The starting design is a 91-residue minibinder against a lipoate--protein ligase from the Asgard group, whose sequence here may cover only one domain.

Target sequence: MKTARVRTKKGVIEVELLLSEGKIEQISLTGDFFVYPEDSLEQFENSLIGVPINKEALSEVIAAFYSKQQFLTPGITVEDWVTVIFQAANS

Starting binder: DEEYVEFFIYVLKRKMEKGGQLDALSERDYREIARLMYYYFENPDDPEEQEYVLERIIRILRRNGVSEDIIEDIIEYMVRYKYRYRRRRRR

Backbone model:
Amino acid sequence: MKTARVRTKKGVIEVELLLSEGKIEQISLTGDFFVYPEDSLEQFENSLIGVPINKEALSEVIAAFYSKQQFLTPGITVEDWVTVIFQAANS
Amino acid sequence: DEEYVEFFIYVLKRKMEKGGQLDALSERDYREIARLMYYYFENPDDPEEQEYVLERIIRILRRNGVSEDIIEDIIEYMVRYKYRYRRRRRR
């Protein structure tokens, strides 16, 4: 498992990442942040499985999840997630 | 922090609306409870203060005729959310 941590505007996010053929096979998102709806973090992790380590692809999937699922994470941006995932992939 | 307070106001309103009591609380009451929720999370190492804050939130909700089902939903979010999303994972 590859890992990274990024300080965000309001806290910190961490990732544990397993890649297969340049795509996300497993991902775990942790840190010091708030989420609503309360059960949506697992859905968010699942939506990232199979996504290639490509900034444009990650940004599209993540932004779509925020829009379609009413996903709220105060102080965390789409770019924060892309950054921490990319850092883990290259660690 | 005002972004977190606005986030908690949103969460509160969604839970109140689900129970049909969105209008049971004034905007002042929503903000007061949201600030208490924020204070609760800012004091993770002071369980006596956290319990005092929970009691205050419950008192405000009951005073305004909020159903016990909605109160339970709000309190469960606060307790369960802290457990699931504030833990740091290993390296």

All structures and outcomes below are computed predictions, with no experiment behind them.

The binder lays its first helix across a largely nonpolar patch formed by target F34, Y36, L72 and P74. Binder Y4, F7, F8, Y10 and V11 face this patch, while its acidic D1 and E3 meet the target's K9/K10 loop. Binder Y77, Y81 and Y85 hydrogen-bond to the target backbone between F33 and E38. Each mutant is built on and compared with the parent, the best design so far.

## Mutant 1: R80E, Y85R, R91S

Binder R80, in helix 4, forms a salt bridge with target E38. Binder Y85, in the strand, touches target E38 and L41, and the terminal R91 has no stable partner. With all three substituted, the predicted grip is about as it was, and the parent stays. E80 loses the bridge, but R85 forms one with target D32, which may compensate.

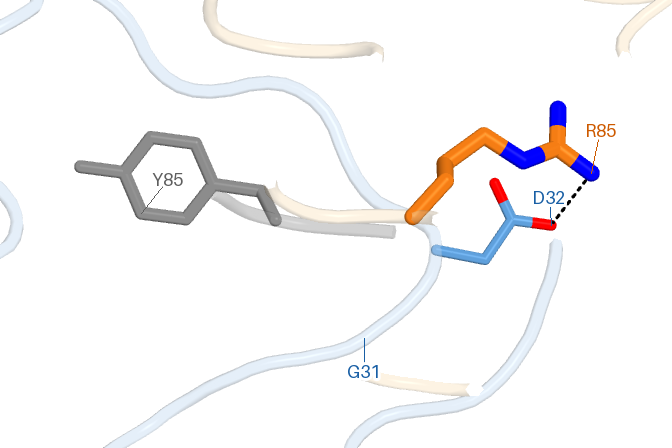
Y85R near target G31 and D32, with the old binder overlaid on the new pose, the old side chain gray, the new one orange and target residues blue. These views use one predicted model apiece and draw its polar contacts as dashes; the text counts only contacts that most of the models share.

## Mutant 2: R91Q

This substitution removes the charge from the binder's last side chain, which has no lasting target contact. The predicted verdict is an equivalent binder, so the parent is kept. Q91 is equally unengaged, which probably explains the indifference.

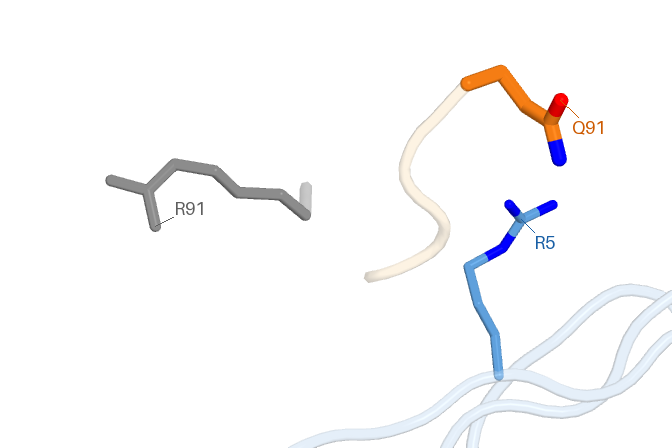
R91Q and target R5, with the old binder overlaid on the new pose.

## Mutant 3: E3N, R14I, Y85H

In helix 1, binder E3 pairs with target K9 and K10 and hydrogen-bonds to the backbone of target G75, while R14 rests on target Y36. Binder Y85 meets target E38 and L41. Predicted binding is far lower, and the mutant is dropped. It has no reliable pose, so the loss cannot be traced to one substitution.

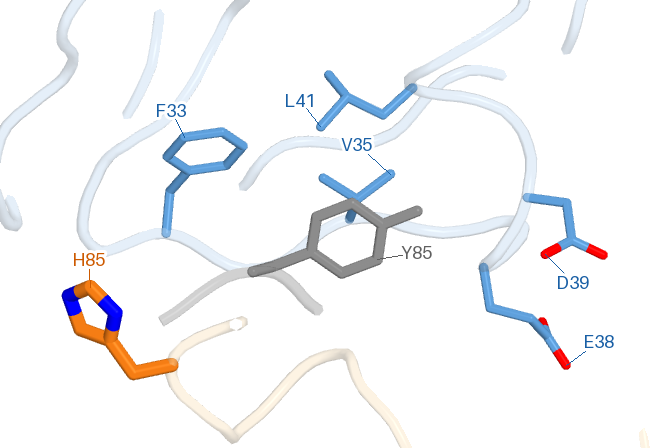
Y85H overlaid on the parent's pose, near target F33, E38 and L41.

## Mutant 4: F41M

Binder F41, in helix 2, lies against target F34. With methionine there, binding is expected to stay level with the parent, which is retained. M41 still reaches target F34, suggesting that this contact needs no aromatic ring.

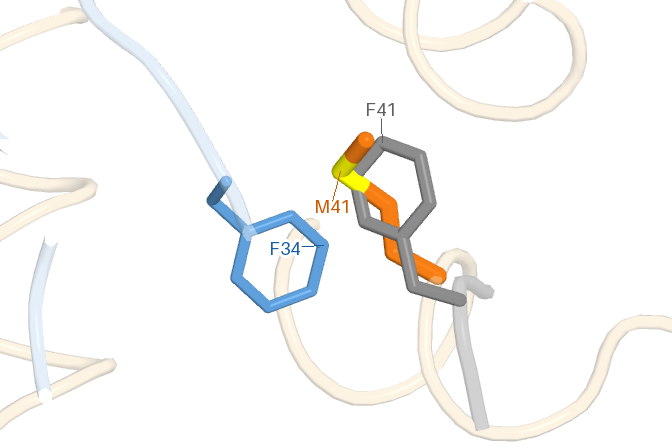
F41M beside target F34.

## Mutant 5: R88T

R88 sits in the binder's tail without a regular partner. On substitution with threonine, predicted binding stays put, as does the parent. T88 grazes target G31, the pose shifts, and binder Y81 loses its hydrogen bonds to the backbone of target F33 and F34. Those bonds may therefore be dispensable.

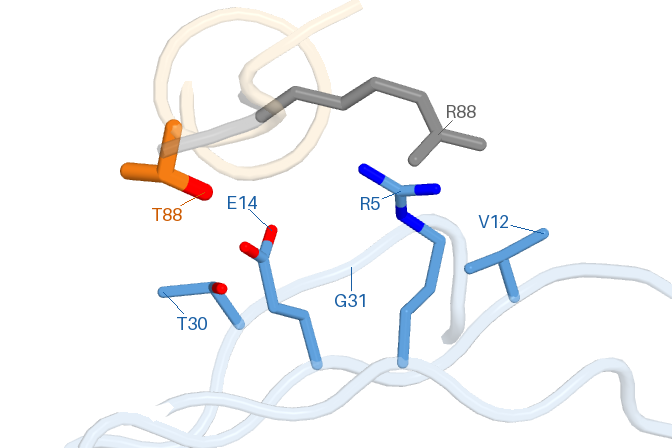
R88T near target V12, E14 and G31.

## Mutant 6: E3R, F7L, R87E

Binder E3 pairs with the target lysines, F7 nestles among target F34, Y36, L72 and P74, and R87 in the tail brushes target G31. The substitutions greatly loosen the predicted grip and are discarded. No dependable pose emerges. Arginine could repel the lysines and leucine could underfill the patch, but neither effect is isolated.

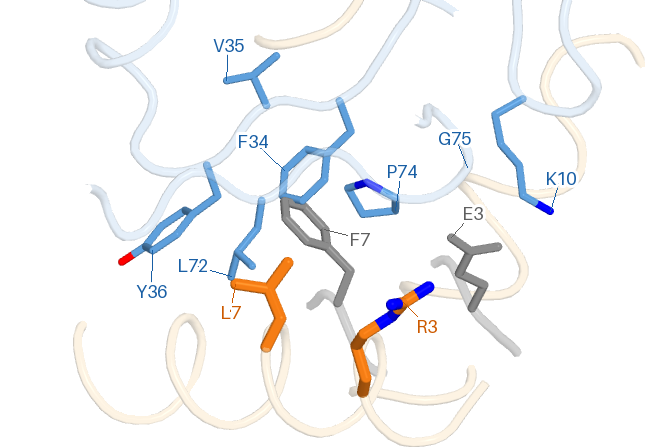
F7L and E3R with target K10, F34, Y36, L72 and P74.

## Mutant 7: F7Q, Y81K, R88E

These substitutions replace binder F7 on the nonpolar patch, loop residue Y81 along target F33 to V35, and the unengaged R88. The prediction is a severely impaired binder, and the parent stands. The pose is too uncertain to read, although a polar glutamine amid nonpolar target side chains is a plausible liability.

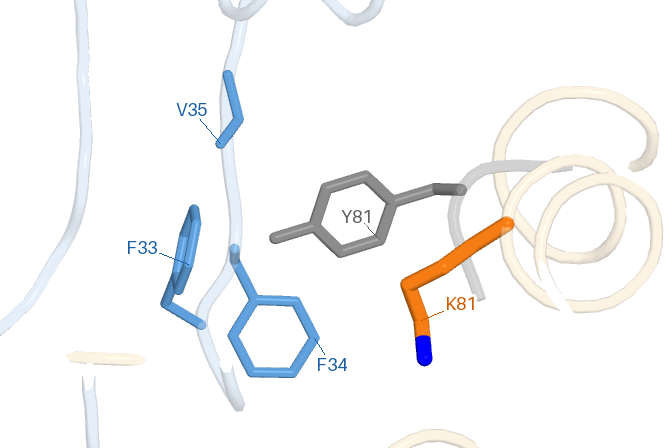
Y81K overlaid on the parent's pose, beside target F33, F34 and V35.

## Mutant 8: Y81F, R84K, Y85E

Binder Y81 and Y85 hydrogen-bond to the target backbone, and R84 in the strand pairs with target D39. Modelled binding is steady, leaving the parent in place. F81 still rests on target F34 and V35 without the hydrogen bonds, K84 has no stable partner, and E85 only skims target G31. The original polar contacts seem to contribute little here.

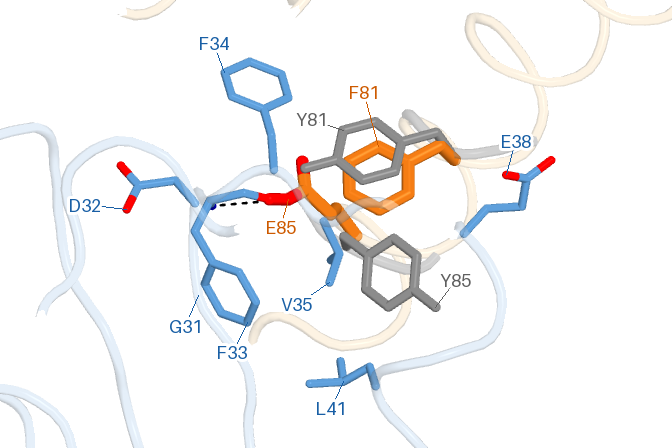
Y81F and Y85E with target G31, F34, V35, E38 and L41.

## Mutant 9: Y10L

Binder Y10, in helix 1, covers target Y36 and L72. With leucine, binding is expected to match the parent, which is kept. L10 touches only target L72, but binder R14 gains a hydrogen bond to the backbone of target Q70 and binder Y85 reaches target G31, perhaps offsetting the loss.

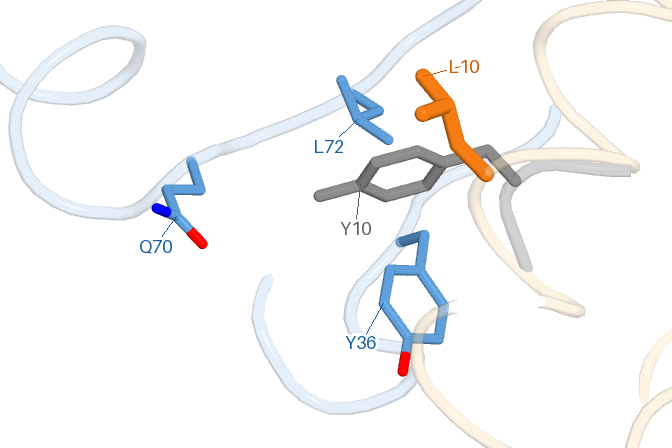
Y10L beside target Y36, Q70 and L72.

## Mutant 10: Y81N

Here binder Y81, lying along target F33 to V35, is substituted alone. Predicted binding holds, and the parent is unchanged. N81 gives up those contacts and merely brushes target E38. A well-connected residue can apparently matter less than its contacts suggest.

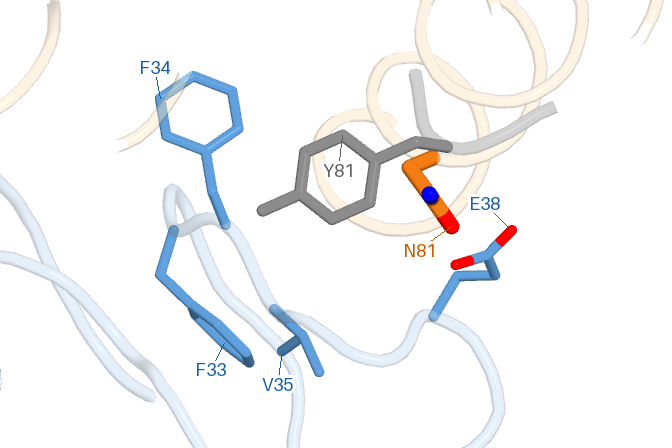
Y81N with target F33, F34, V35 and E38.

## Mutant 11: Y4F, F41A, R91Q

Binder Y4, in helix 1, touches target K10, F34 and P74 and hydrogen-bonds to that lysine's backbone. Binder F41 meets target F34, and R91 is free. The substitutions tighten the predicted grip, and this mutant becomes the parent.

In a shifted pose, F4 lies against target K10, P74 and G75, and A41 still touches target F34. Shedding the hydroxyl and the bulk at position 41 may let the helices settle better. R91Q was neutral alone, but the other two cannot be separated.

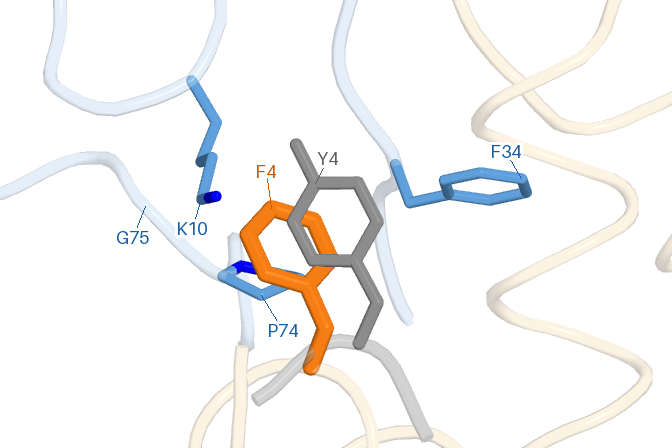
Y4F among target K10, F34, P74 and G75.

## Mutant 12: R14D

Binder R14, late in helix 1, leans on target Y36. With aspartate, binding is expected to increase, and the substitution is carried forward. D14 keeps the packing and adds a hydrogen bond to target Y36. The short carboxylate is probably well placed to accept that bond from the tyrosine hydroxyl.

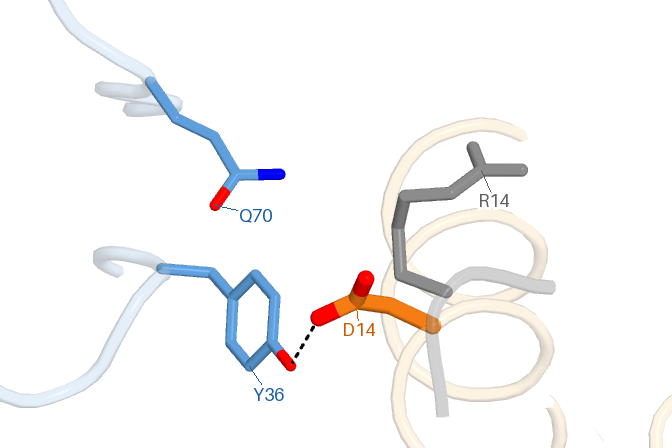
R14D beside target Y36 and Q70.

## Mutant 13: F8Q, Y10V, R86M

In helix 1, binder F8 touches target F34, while Y10 covers target Y36 and L72 and now hydrogen-bonds to target Q70. Binder R86, in the strand, grazes target T30 and G31. Predicted binding goes down, so the parent stays.

Q8 scarcely reaches target F34, V10 keeps only target L72, and M86 remains peripheral. Binder Y77 also loses its hydrogen bond to target V35. Thinner coverage of the nonpolar patch is a likely cause.

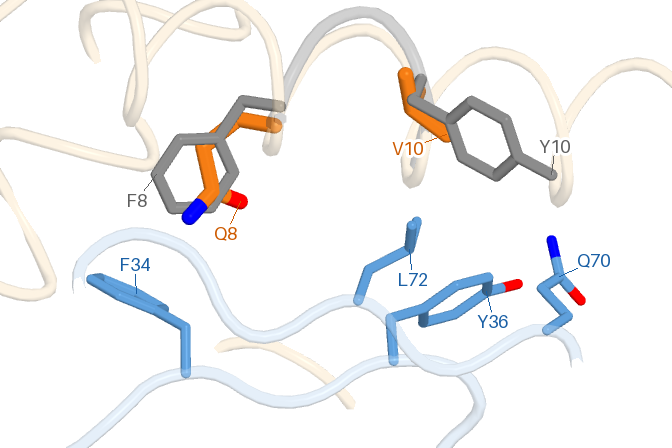
Y10V and F8Q with target F34, Y36, Q70 and L72.

## Mutant 14: D1L, F4Y, F7V

Binder D1 pairs with target K9, F4 touches target K10, F34 and P74, and F7 fills the middle of the patch. Computed binding is far lower, and the mutant is set aside without a trustworthy pose. Every mutant lacking F7 has fared very poorly, which suggests that its ring matters, although it has never been substituted alone.

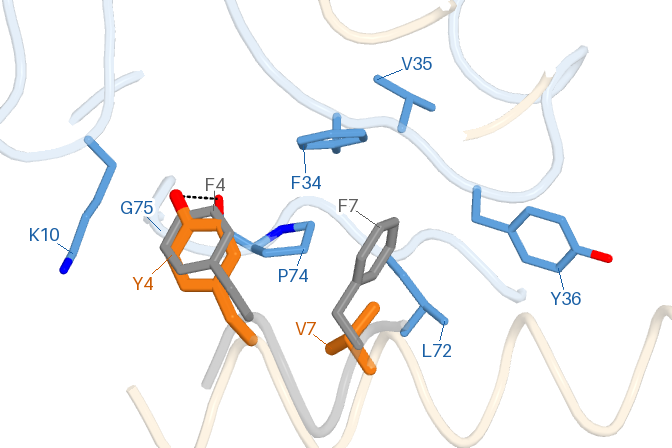
F4Y and F7V with target K10, F34, Y36, L72 and P74.

## Mutant 15: D1S, E3W, K18R

Binder D1 and E3 both pair with target K9, and E3 also bonds to the backbone of target G75. Loop residue K18 brushes target Y36. The predicted verdict is a looser grip, and the parent is retained.

The pose shifts: S1 disengages, W3 lies on target K10, P74 and G75, and R18 hydrogen-bonds to target Q70. These contacts apparently cannot replace acids beside a positively charged loop.

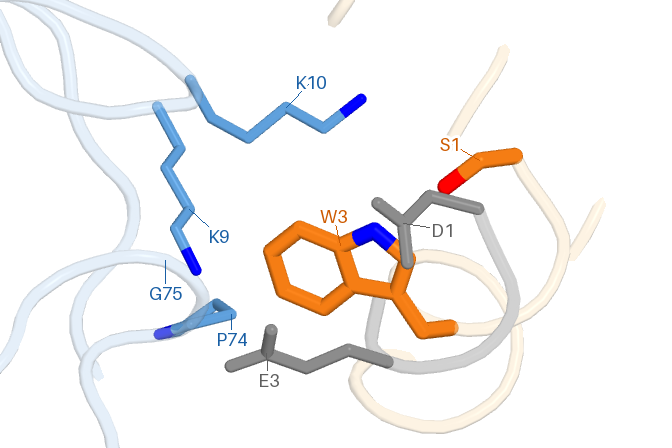
E3W and D1S near target K9, K10, P74 and G75.

## Mutant 16: E3D, F8D, E42P

Binder E3 contacts target K9, P74 and G75, F8 rests on target F34, and E42 in helix 2 grazes target K10. Altering all three sharply loosens the modelled grip, and the parent stays.

D3 pairs with target K10 but misses the backbone bond, while D8 and P42 have no lasting contact. As the pose shifts, binder A41 leaves target F34 and Y77 loses its bond to target V35, though binder Y83 and Y85 gain contacts. A charge facing the nonpolar patch and a proline in a helix could both be costly.

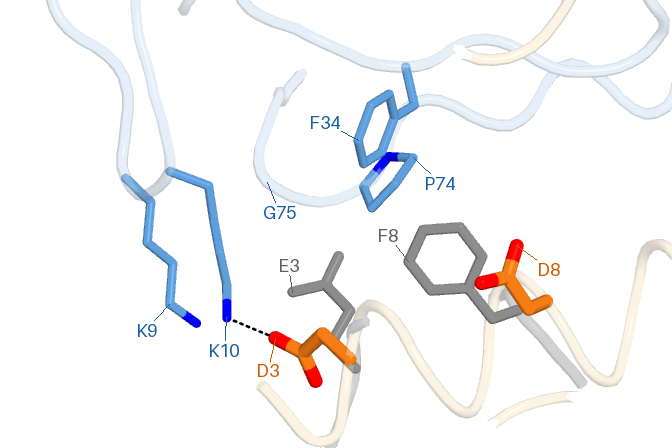
E3D and F8D with target K9, K10, F34, P74 and G75.

## Mutant 17: E17G, Y38L, R88F

Binder loop residues E17 and R88 have no stable partners, and Y38 in helix 2 just reaches target K10. The predicted verdict is an improved binder, which becomes the parent.

G17 stays unengaged, L38 meets target F34, and F88 spreads over target V12, E14, G31 and D32. Binder F4, D14 and E42 gain contacts with target K9, Q70 and K10, respectively. Target E38 loses both its bridge to binder K15 and its like-charged neighbour, binder D73, and the bond from binder Y77 to target V35 disappears. Broader nonpolar packing probably helps, though no substitution can take sole credit.

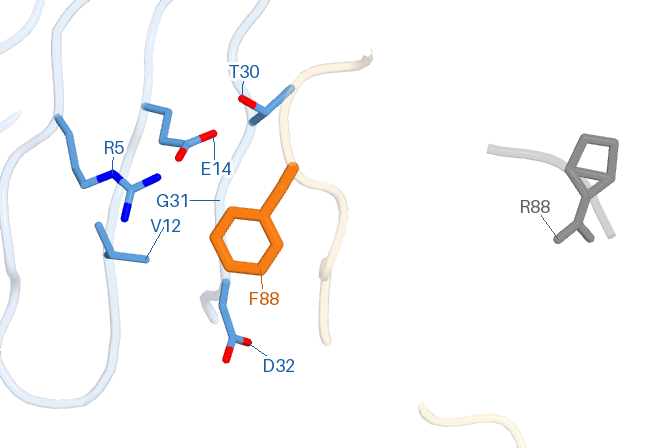
R88F near target V12, E14, G31 and D32, with the old binder overlaid on the new pose.

## Mutant 18: D1S, Y10F, D73S

Binder D1 now pairs with target K10, Y10 covers target Y36 and L72 while bonding to target Q70, and D73 in helix 4 is unengaged. Binding is expected to decrease, so the parent stands.

Neither serine has a stable partner, and F10 keeps the packing without the hydrogen bond. The pose shifts, parting binder F4 from target K9 and G75 and breaking the bond from binder D14 to target Q70, although binder K15 and Y77 regain contacts. Losing polar anchors at both ends of helix 1 may explain the decline.

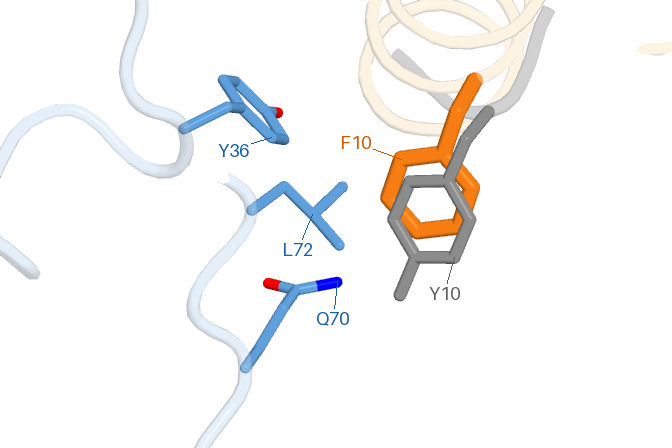
Y10F beside target Y36, Q70 and L72.

## The resulting design

Mutant 17 is the best overall, with far better predicted binding than the start and a confidently modelled interface. It carries Y4F, R14D, E17G, Y38L, F41A, R88F and R91Q.

Final binder: DEEFVEFFIYVLKDKMGKGGQLDALSERDYREIARLMLYYAENPDDPEEQEYVLERIIRILRRNGVSEDIIEDIIEYMVRYKYRYRRFRRQ

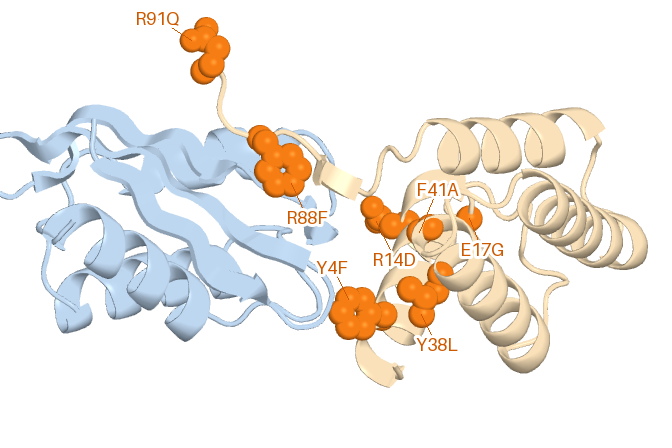
The final complex, with the target pale blue, the binder pale orange and side chains that differ from the start as orange spheres.

## What this target wants

The predictions favor nonpolar coverage of target F34, Y36, L72 and P74. Binder F7 is central, supported by aromatic rings at positions 4, 8 and 10 and by the smaller V11, L38 and A41. Around this core they favor acids at binder positions 1 and 3, near the target lysines and G75, and hydrogen-bonding side chains at positions 10 and 14, where tyrosine reaches target Q70 and aspartate reaches target Y36 and Q70.

The favored design also extends along the target's strand, with backbone hydrogen bonds from binder Y83, Y85 and R87 to target V35, F33 and G31, and an aromatic ring at binder position 88 over target V12. Binder positions 81 and 91 tolerate the single substitutions tried.

The warnings all come from combined substitutions, so each is an inference. The predictions disfavor shrinking binder F7, putting polar or charged side chains at positions 7 and 8, removing the N-terminal acids, and giving up the hydrogen bonds to target Q70.